The starting design is a 124-residue nanobody (VHH) set against GfaB, a bacterial glutathione-dependent formaldehyde-activating enzyme. All structures and binding outcomes here are computed predictions, not measurements.

Target: MIKQVGDTVIKATHFASCHCGAVVLELSLPNGIENPRRCDCSICRRKGAIVGSVPLAGIKILKGENVLKLYEFNTKTAKHYFCSICGIYTHHQRRSNPHEYGYNIGCLEGVNPFDLENVPTNDGVNHPADR

Starting binder: EVQLVESGGGVVQPGGSLRLSCAASGFTFSKLFLYWYRQAAGIERELIASILPSGVTNYVDSVKGRFTISRDNSENTMYLQMNSLRAEDTGLYYCTALAKEFNSRGLSRLSEYWGQGTLVTVSS

A model of the two together, with the target as the first chain:
């Protein structure tokens, strides 16, 4: 759990947005950023995002629900959301824990994910759902 | 501090038109993310239209083709032109804004502001 990135304190209620601003999320982060990680599976290496975890109730779509688009593949157990205007991935329902969302830490307002150190990479290359 | 004041609400017959205005102050208007919400009695507030600083607009399906959001940066005012009004359009209409503010290191954050609402009643 990360409660500060650079000089930015992670708020218990923290805004996140895509690049163009059409999609705005409100994240419940009472313990800060939890489970920061990368994955090298097919979709994750193309997204290139560092992701954190929250419960499903921990994301509220404040703006842009009608421009969020869903992408699913293979087993369709993970649900990936992105802004249809600027293409930015914002969050996904996790394959490994469907009661959680992963979210793009780069979308957190005031947060540069390149300030994070020692972010682990999960092995996704040989997972059966990665096709 | 962003301050938002709506006007233009009133009583209108079905099929009629109204134009709502939202005057904004306390921030550079051209940089505001601007929105209209509406709230009917007993229902949660609904985002119905948005206009970004870029000028890109978005609408919910129930108003698409009937309502037009616009902004006039020279007058610091956002508008909602409502045509072909229906009884189900009755409610309180709120002007809202997101302001992008920067900390001392130049990283942005969003702050949300709400107007007080203006009542629209569509009845015969």
């Amino acid at each position: 759990m990360i409660k500060q990135v650079g000089d930015t304190v992670i708020k218990a209620t923290h805004f996140a947005s895509c690049h163009c601003g059409a999609v705005v999320l409100e994240l419940s982060l009472p313990n800060g950023i939890e489970n920061p990680r990368r994955c090298d599976c097919s979709i994750c290496r193309r997204k290139g995002a560092i992701v954190g975890s929250v419960p499903l109730a921990g994301i509220k779509i404040l703006k842009g629900e009608n421009v969020l688009k869903l992408y699913e593949f293979n087993t369709k157990t993970a649900k990936h959301y992105f802004c249809s205007i600027c293409g930015i991935y914002t969050h996904h329902q996790r394959r490994s824990n469907p009661h959680e969302y992963g979210y793009n830490i780069g979308c957190l307002e005031g947060v540069n994910p390149f300030d994070l150190e020692n972010v682990p990479t999960n092995d996704g290359v040989n997972h059966p759902a990665d096709r | 501090e962003v301050q938002l004041v709506e006007s233009g609400g009133g009583v209108v017959q079905p099929g009629g038109s109204l134009r709502l205005s939202c005057a904004a102050s306390g921030f550079t208007f051209s940089k505001l993310f601007l929105y209209w919400y509406r709230q009917a009695a007993g229902i949660e507030r609904e985002l119905i239209a948005s206009i970004l600083p870029s000028g890109v607009t978005n609408y919910v399906d129930s108003v698409k083709g009937r309502f037009t959001i616009s902004r006039d940066n020279s007058e610091n005012t956002m508008y909602l032109q409502m045509n072909s009004l229906r009884a189900e359009d009755t409610g309180l209409y709120y002007c809202t804004a997101l302001a992008k503010e920067f900390n001392s290191r130049g990283l942005s954050r969003l702050s949300e502001y709400w107007g007080q609402g203006t009542l629209v009643t569509v009845s015969s």

Numbering is sequential along each chain and follows no antibody scheme. The binder's F33 in CDR1 and L52 in CDR2 rest on a target loop, at G21 and A22 respectively. Target K63 is surrounded by binder Y35, L47 and L98, with a hydrogen bond from Y37 and a salt bridge from E112. In CDR3, R105 pairs with target D7, L107 through R109 run along target E109 and G110, and L110 covers target F15 and V24.

Each mutant is built on, and compared with, the best binder so far, called the reference.

We begin with E112F, which replaces the glutamate paired with target K63. Given this mutation, the binder is predicted to bind the target worse. The mutant cannot be placed reliably, so its contacts are unknown. In this background, the ring presumably fails to repay the lost salt bridge.

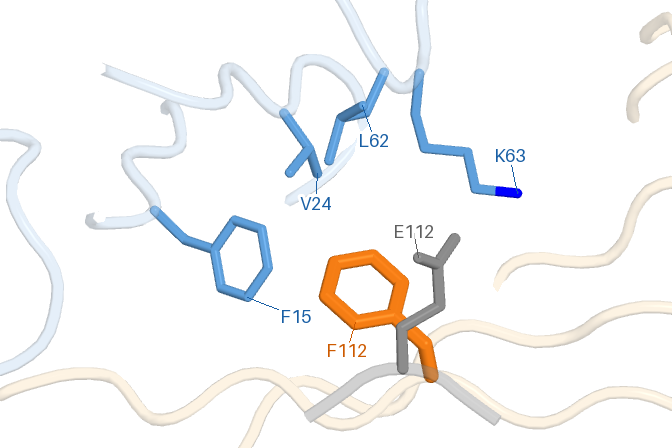
E112F, with the old side chain in gray, the new one in orange, and target F15, V24, L62 and K63 in blue. Each close-up shows one of several predicted models, with close polar atoms joined by dashes; the text counts only contacts that most of the models share.

R109Y changes an arginine that lies against target E109, close to the like charge of target K11. Note the prediction: binding goes down sharply. No dependable pose emerges. Removing a repulsion sounds helpful, but a flexible, positive side chain may suit the acidic neighbor better than a rigid ring does.

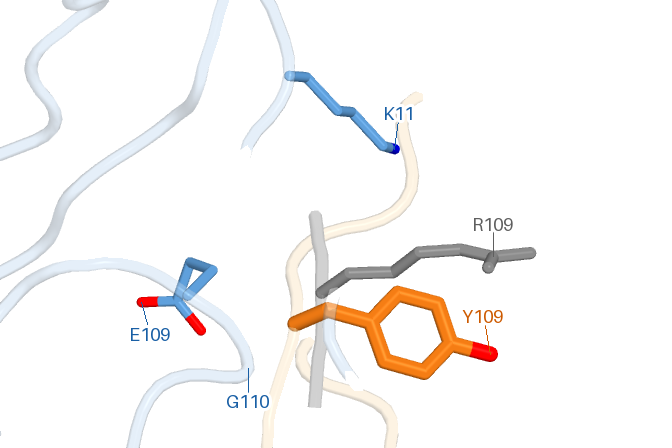
R109Y beside target K11, E109 and G110.

T96I alters a threonine at the base of CDR3 that only grazes target K63. Per the model, it probably lowers affinity. The mutant's placement is uncertain, and so faint a contact does not explain the loss.

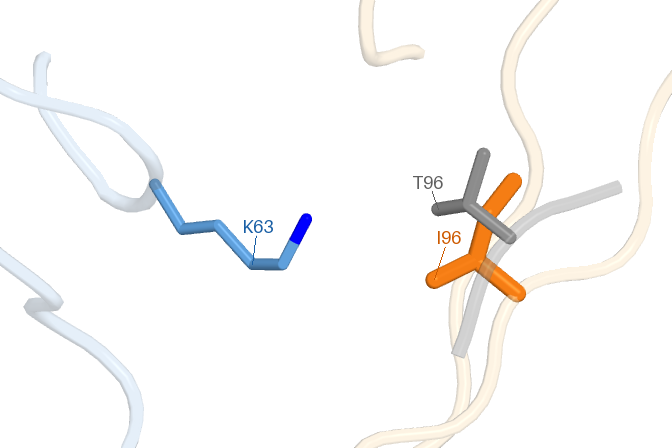
T96I with target K63.

L52Y puts an aromatic ring in place of the leucine resting on target A22. Assessed computationally, this binder far outperforms the reference, and it takes over that role. Y52 keeps the contact with A22 and also reaches target V67 and I85, so the larger side chain probably fills a hydrophobic patch that leucine could not span. Elsewhere, binder F33 gains target A22 and binder K100 hydrogen-bonds to target S17, while binder L98 leaves target K63.

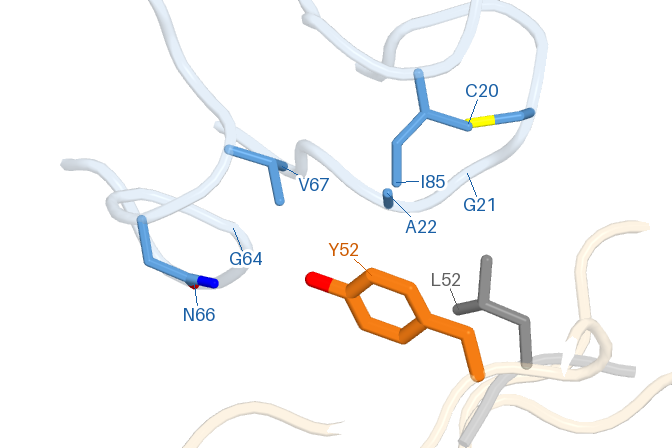
L52Y among target G21, A22, N66, V67 and I85.

F102L shrinks a CDR3 residue that just brushes target H19. The predicted verdict on binding: greatly worsened. There is no trustworthy pose to inspect, and the light original contact does not account for a drop this large. The ring may help shape CDR3.

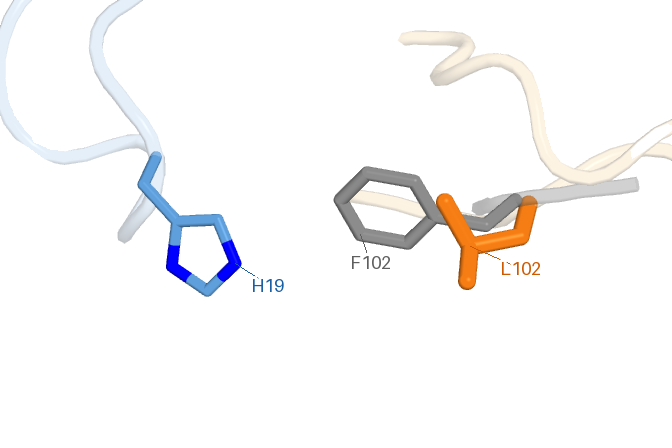
F102L next to target H19.

N58T+E112F changes the CDR2 asparagine that touches and hydrogen-bonds to target N66, along with the glutamate bridging to target K63. With this pair, the binder is predicted to bind better, and both mutations join L52Y in the reference. T58 still leans on N66, without the hydrogen bond, and F112 lies against target F15, V24 and K63. A lysine has a long hydrocarbon stem, which plausibly forms one nonpolar surface with these neighbors. Recall that E112F alone fares worse in the starting design. The difference could come from T58, from Y52 or from both, so neither new mutation can take sole credit.

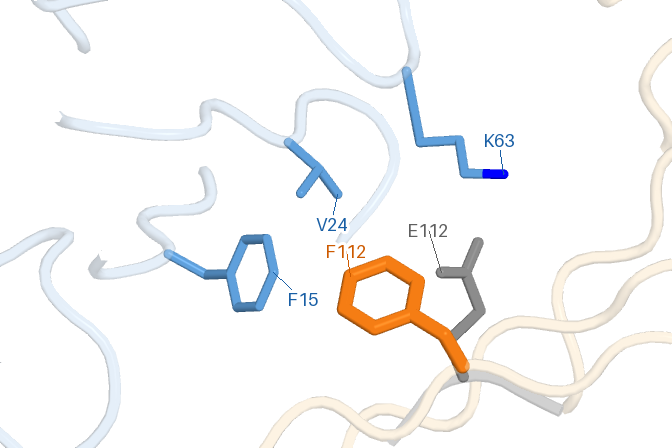
E112F with target F15, V24 and K63.

Y59I+R105W replaces a CDR2 tyrosine in marginal contact with target N66 and the arginine salt-bridged to target D7. Here we note that predicted binding falls steeply. The model settles on no clear arrangement. Losing the charge pair is a reasonable suspect, but the two mutations cannot be separated.

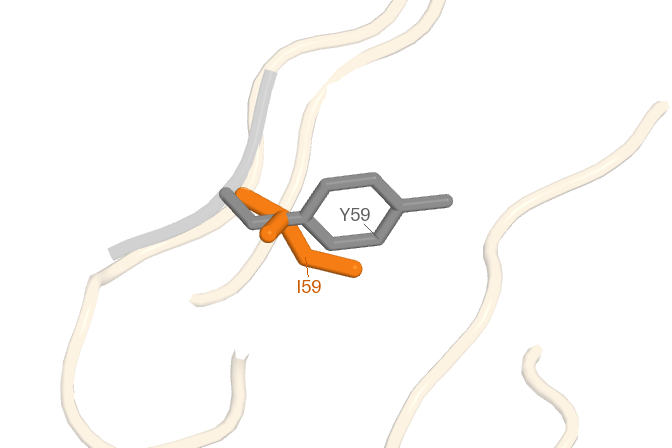
Y59I, with the mutant laid onto the earlier design's pose and no target residue near enough to draw.

A99L enlarges a CDR3 alanine that has no consistent contact with the target. According to the model, it probably boosts affinity, and it is carried into the reference. L99 makes no lasting contact either, but binder L110 gains target S17 while binder F112 loses target V24. The benefit therefore seems indirect, perhaps through the way CDR3 is supported.

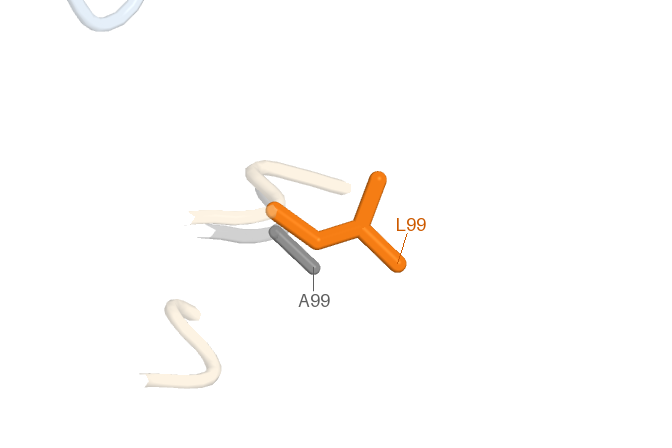
A99L, with no target residue close enough to be shown.

F102H swaps in a smaller, polar ring for the phenylalanine, which in the current reference sits against target H19. On assessment, the binder is predicted to underperform the reference. H102 has no steady hold on the target, suggesting that being aromatic is not enough here.

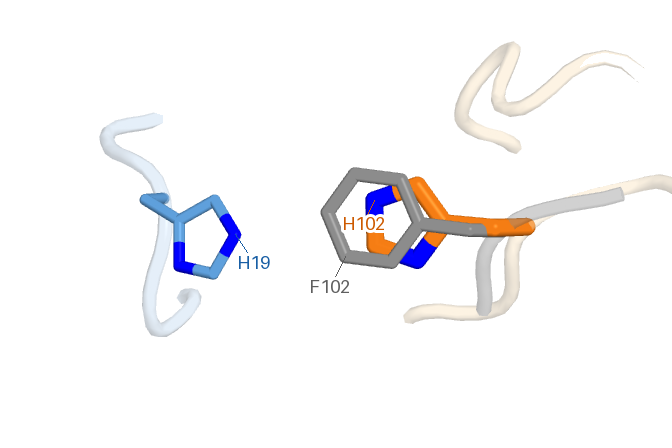
F102H near target H19.

F102T replaces that same ring on target H19 with a short, branched alcohol. The computed binding verdict: worsened. T102 has no regular target partner, and new contacts from binder L107 to target V111 and from binder F112 to target V24 do not make up the difference. Since leucine, histidine and threonine all fall short, the position seems to prefer a large, flat, nonpolar group.

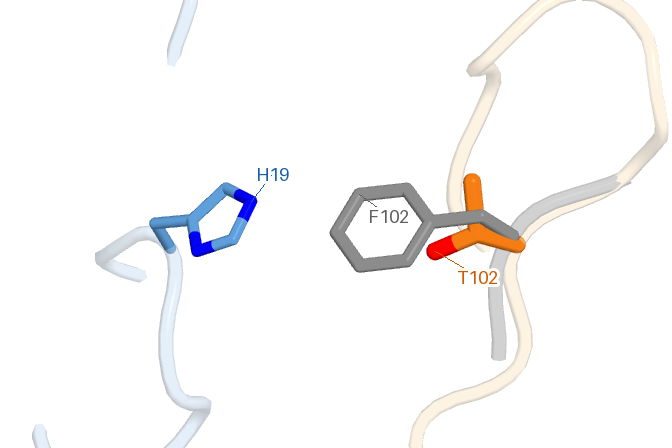
F102T near target H19.

L110K puts a charge on the CDR3 position that lies against target S17 and E109 and shares a backbone hydrogen bond with E109. If the binder is given this lysine, it is expected to bind far worse. No convincing complex is predicted. Although E109 offers an opposite charge, the target's hydrophobic F15 and V24 are also close, and burying a charge beside them is probably costly.

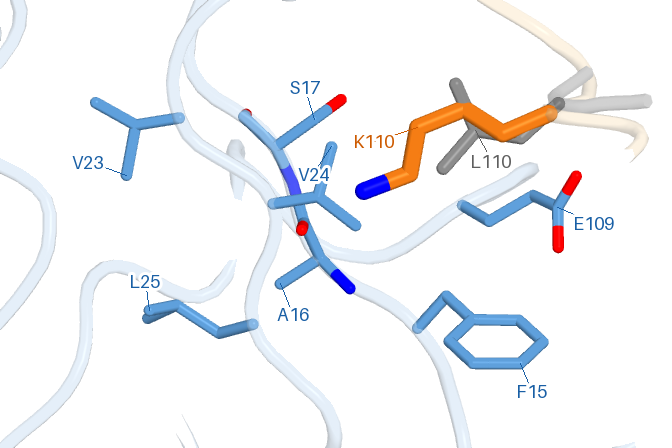
L110K laid onto the earlier design's pose, with target F15, S17, V24 and E109.

F33Y+F112I adds a hydroxyl to the ring covering target C20, G21 and A22, and removes the ring lying on target F15 and K63. Note that modelled binding goes far down, and the mutant's position is left unresolved. The hydroxyl may crowd the target loop, or isoleucine may fit the F15 surface poorly. The pair does not tell us which.

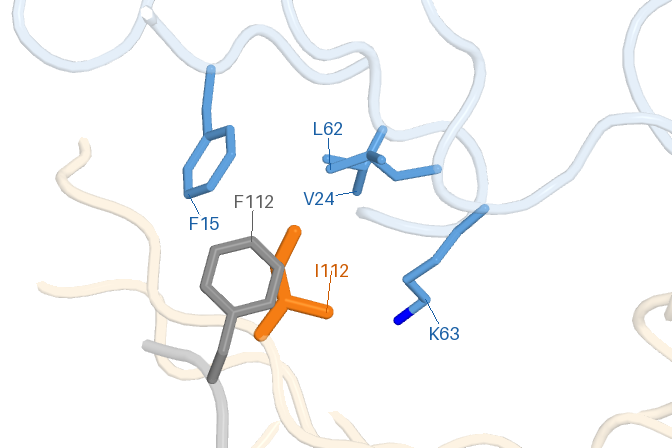
F112I facing target F15, V24, L62 and K63.

L110N replaces the leucine on target S17 and E109 with a neutral, polar residue of similar size. Per the model, it probably lowers affinity a great deal. Again there is no reliable pose. Read together with L110K, this suggests that the problem goes beyond charge and that the site needs a hydrophobic side chain.

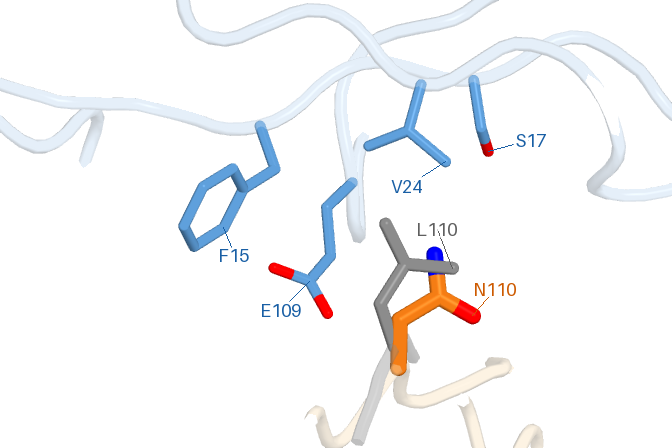
L110N laid onto the earlier design's pose, with target F15, S17, V24 and E109.

S108T+R109K makes two conservative changes in CDR3, where S108 hydrogen-bonds backbone to backbone with target G110 and R109 now only skims target E109. Assessed in the model, the binder underperforms the reference. T108 and K109 preserve both contacts, and the differences appear farther away. Binder K100 loses its hydrogen bonds to target S17 and the C18 backbone, settling against target C20 and G21, while binder F33 loses C20. A small shift passed along CDR3 may be responsible, though it cannot be assigned to either mutation.

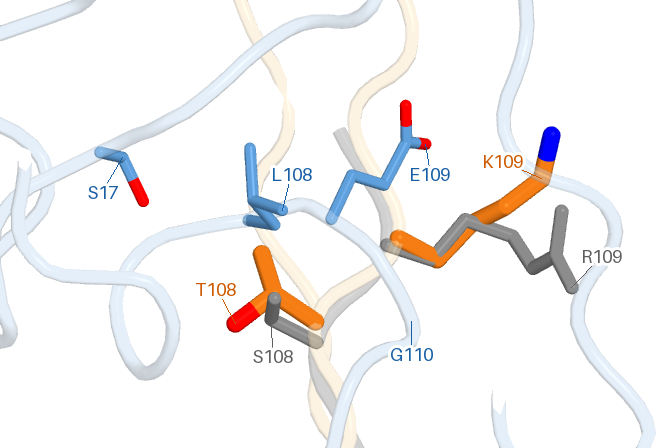
S108T+R109K alongside target S17, L108, E109 and G110.

K100R keeps the charge of a lysine that hydrogen-bonds to target S17 and to the backbone of target C18 and H19. The verdict on expected binding: worsened. R100 bonds instead to the backbone of H19 and C20 and presses on G21. Binder F33 loses target C20 and A22, and binder Y52 loses target V67. The broader guanidinium group apparently intrudes where F33 sits, whereas lysine's compact tip fits beside it.

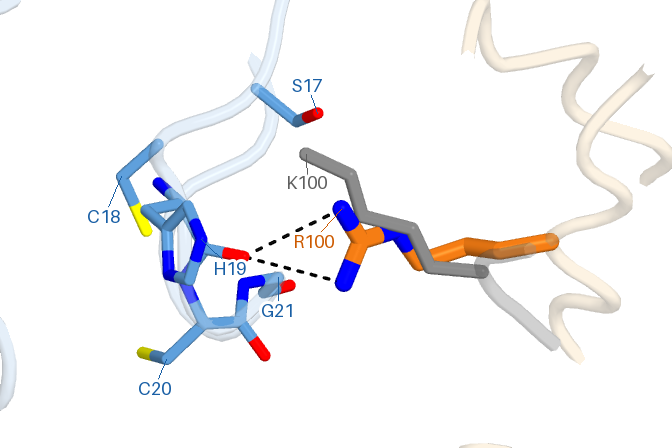
K100R along the target stretch from S17 to G21.

F112Y adds a hydroxyl to the ring resting on target F15 and K63. Given this mutation, the binder is expected to bind much worse. Y112 touches K63 and hydrogen-bonds to it, but no longer contacts F15. The new bond seems a poor trade for that nonpolar packing.

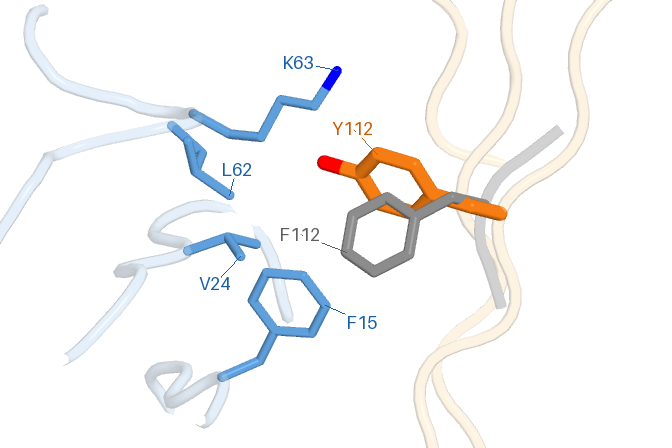
F112Y with target F15, V24, L62 and K63.

The best design in the series carries L52Y+N58T+A99L+E112F. It is predicted to bind far better than the starting design, and its interface is modelled with confidence.

Final binder: EVQLVESGGGVVQPGGSLRLSCAASGFTFSKLFLYWYRQAAGIERELIASIYPSGVTTYVDSVKGRFTISRDNSENTMYLQMNSLRAEDTGLYYCTALLKEFNSRGLSRLSFYWGQGTLVTVSS

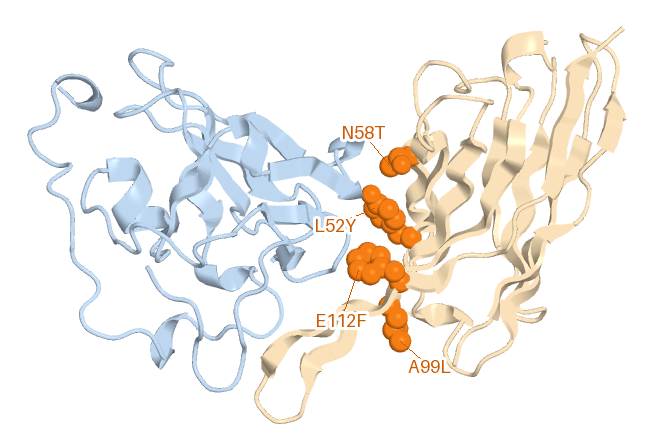
The whole final complex, with the target in pale blue, the binder in pale orange and the side chains that differ from the start as orange spheres.

What does this target want from a binder? The predictions favor aromatic rings on its nonpolar patches. The clearest case is tyrosine at binder position 52, spanning target A22, V67 and I85. Phenylalanine is preferred at 102, against target H19, and at 112, against target F15 and K63, though F112 is supported only in the company of Y52 and T58. Leucine is favored at 110, and also at 99, where it seems to act indirectly. The best design also keeps F33 over target C20 to A22, a position never varied alone.

Among polar contacts, the predictions favor lysine at binder position 100, bonding to target S17 and the neighboring backbone. The final interface also has binder Y37 bonded to target K63, and backbone hydrogen bonds linking binder Y59, S108 and L110 to target N66, G110 and E109, respectively. Arginine is best retained at binder position 109. The predictions argue against polar or charged side chains at 110, smaller ones at 102, isoleucine at 96, and even two seemingly mild substitutions: arginine at 100 and tyrosine at 112.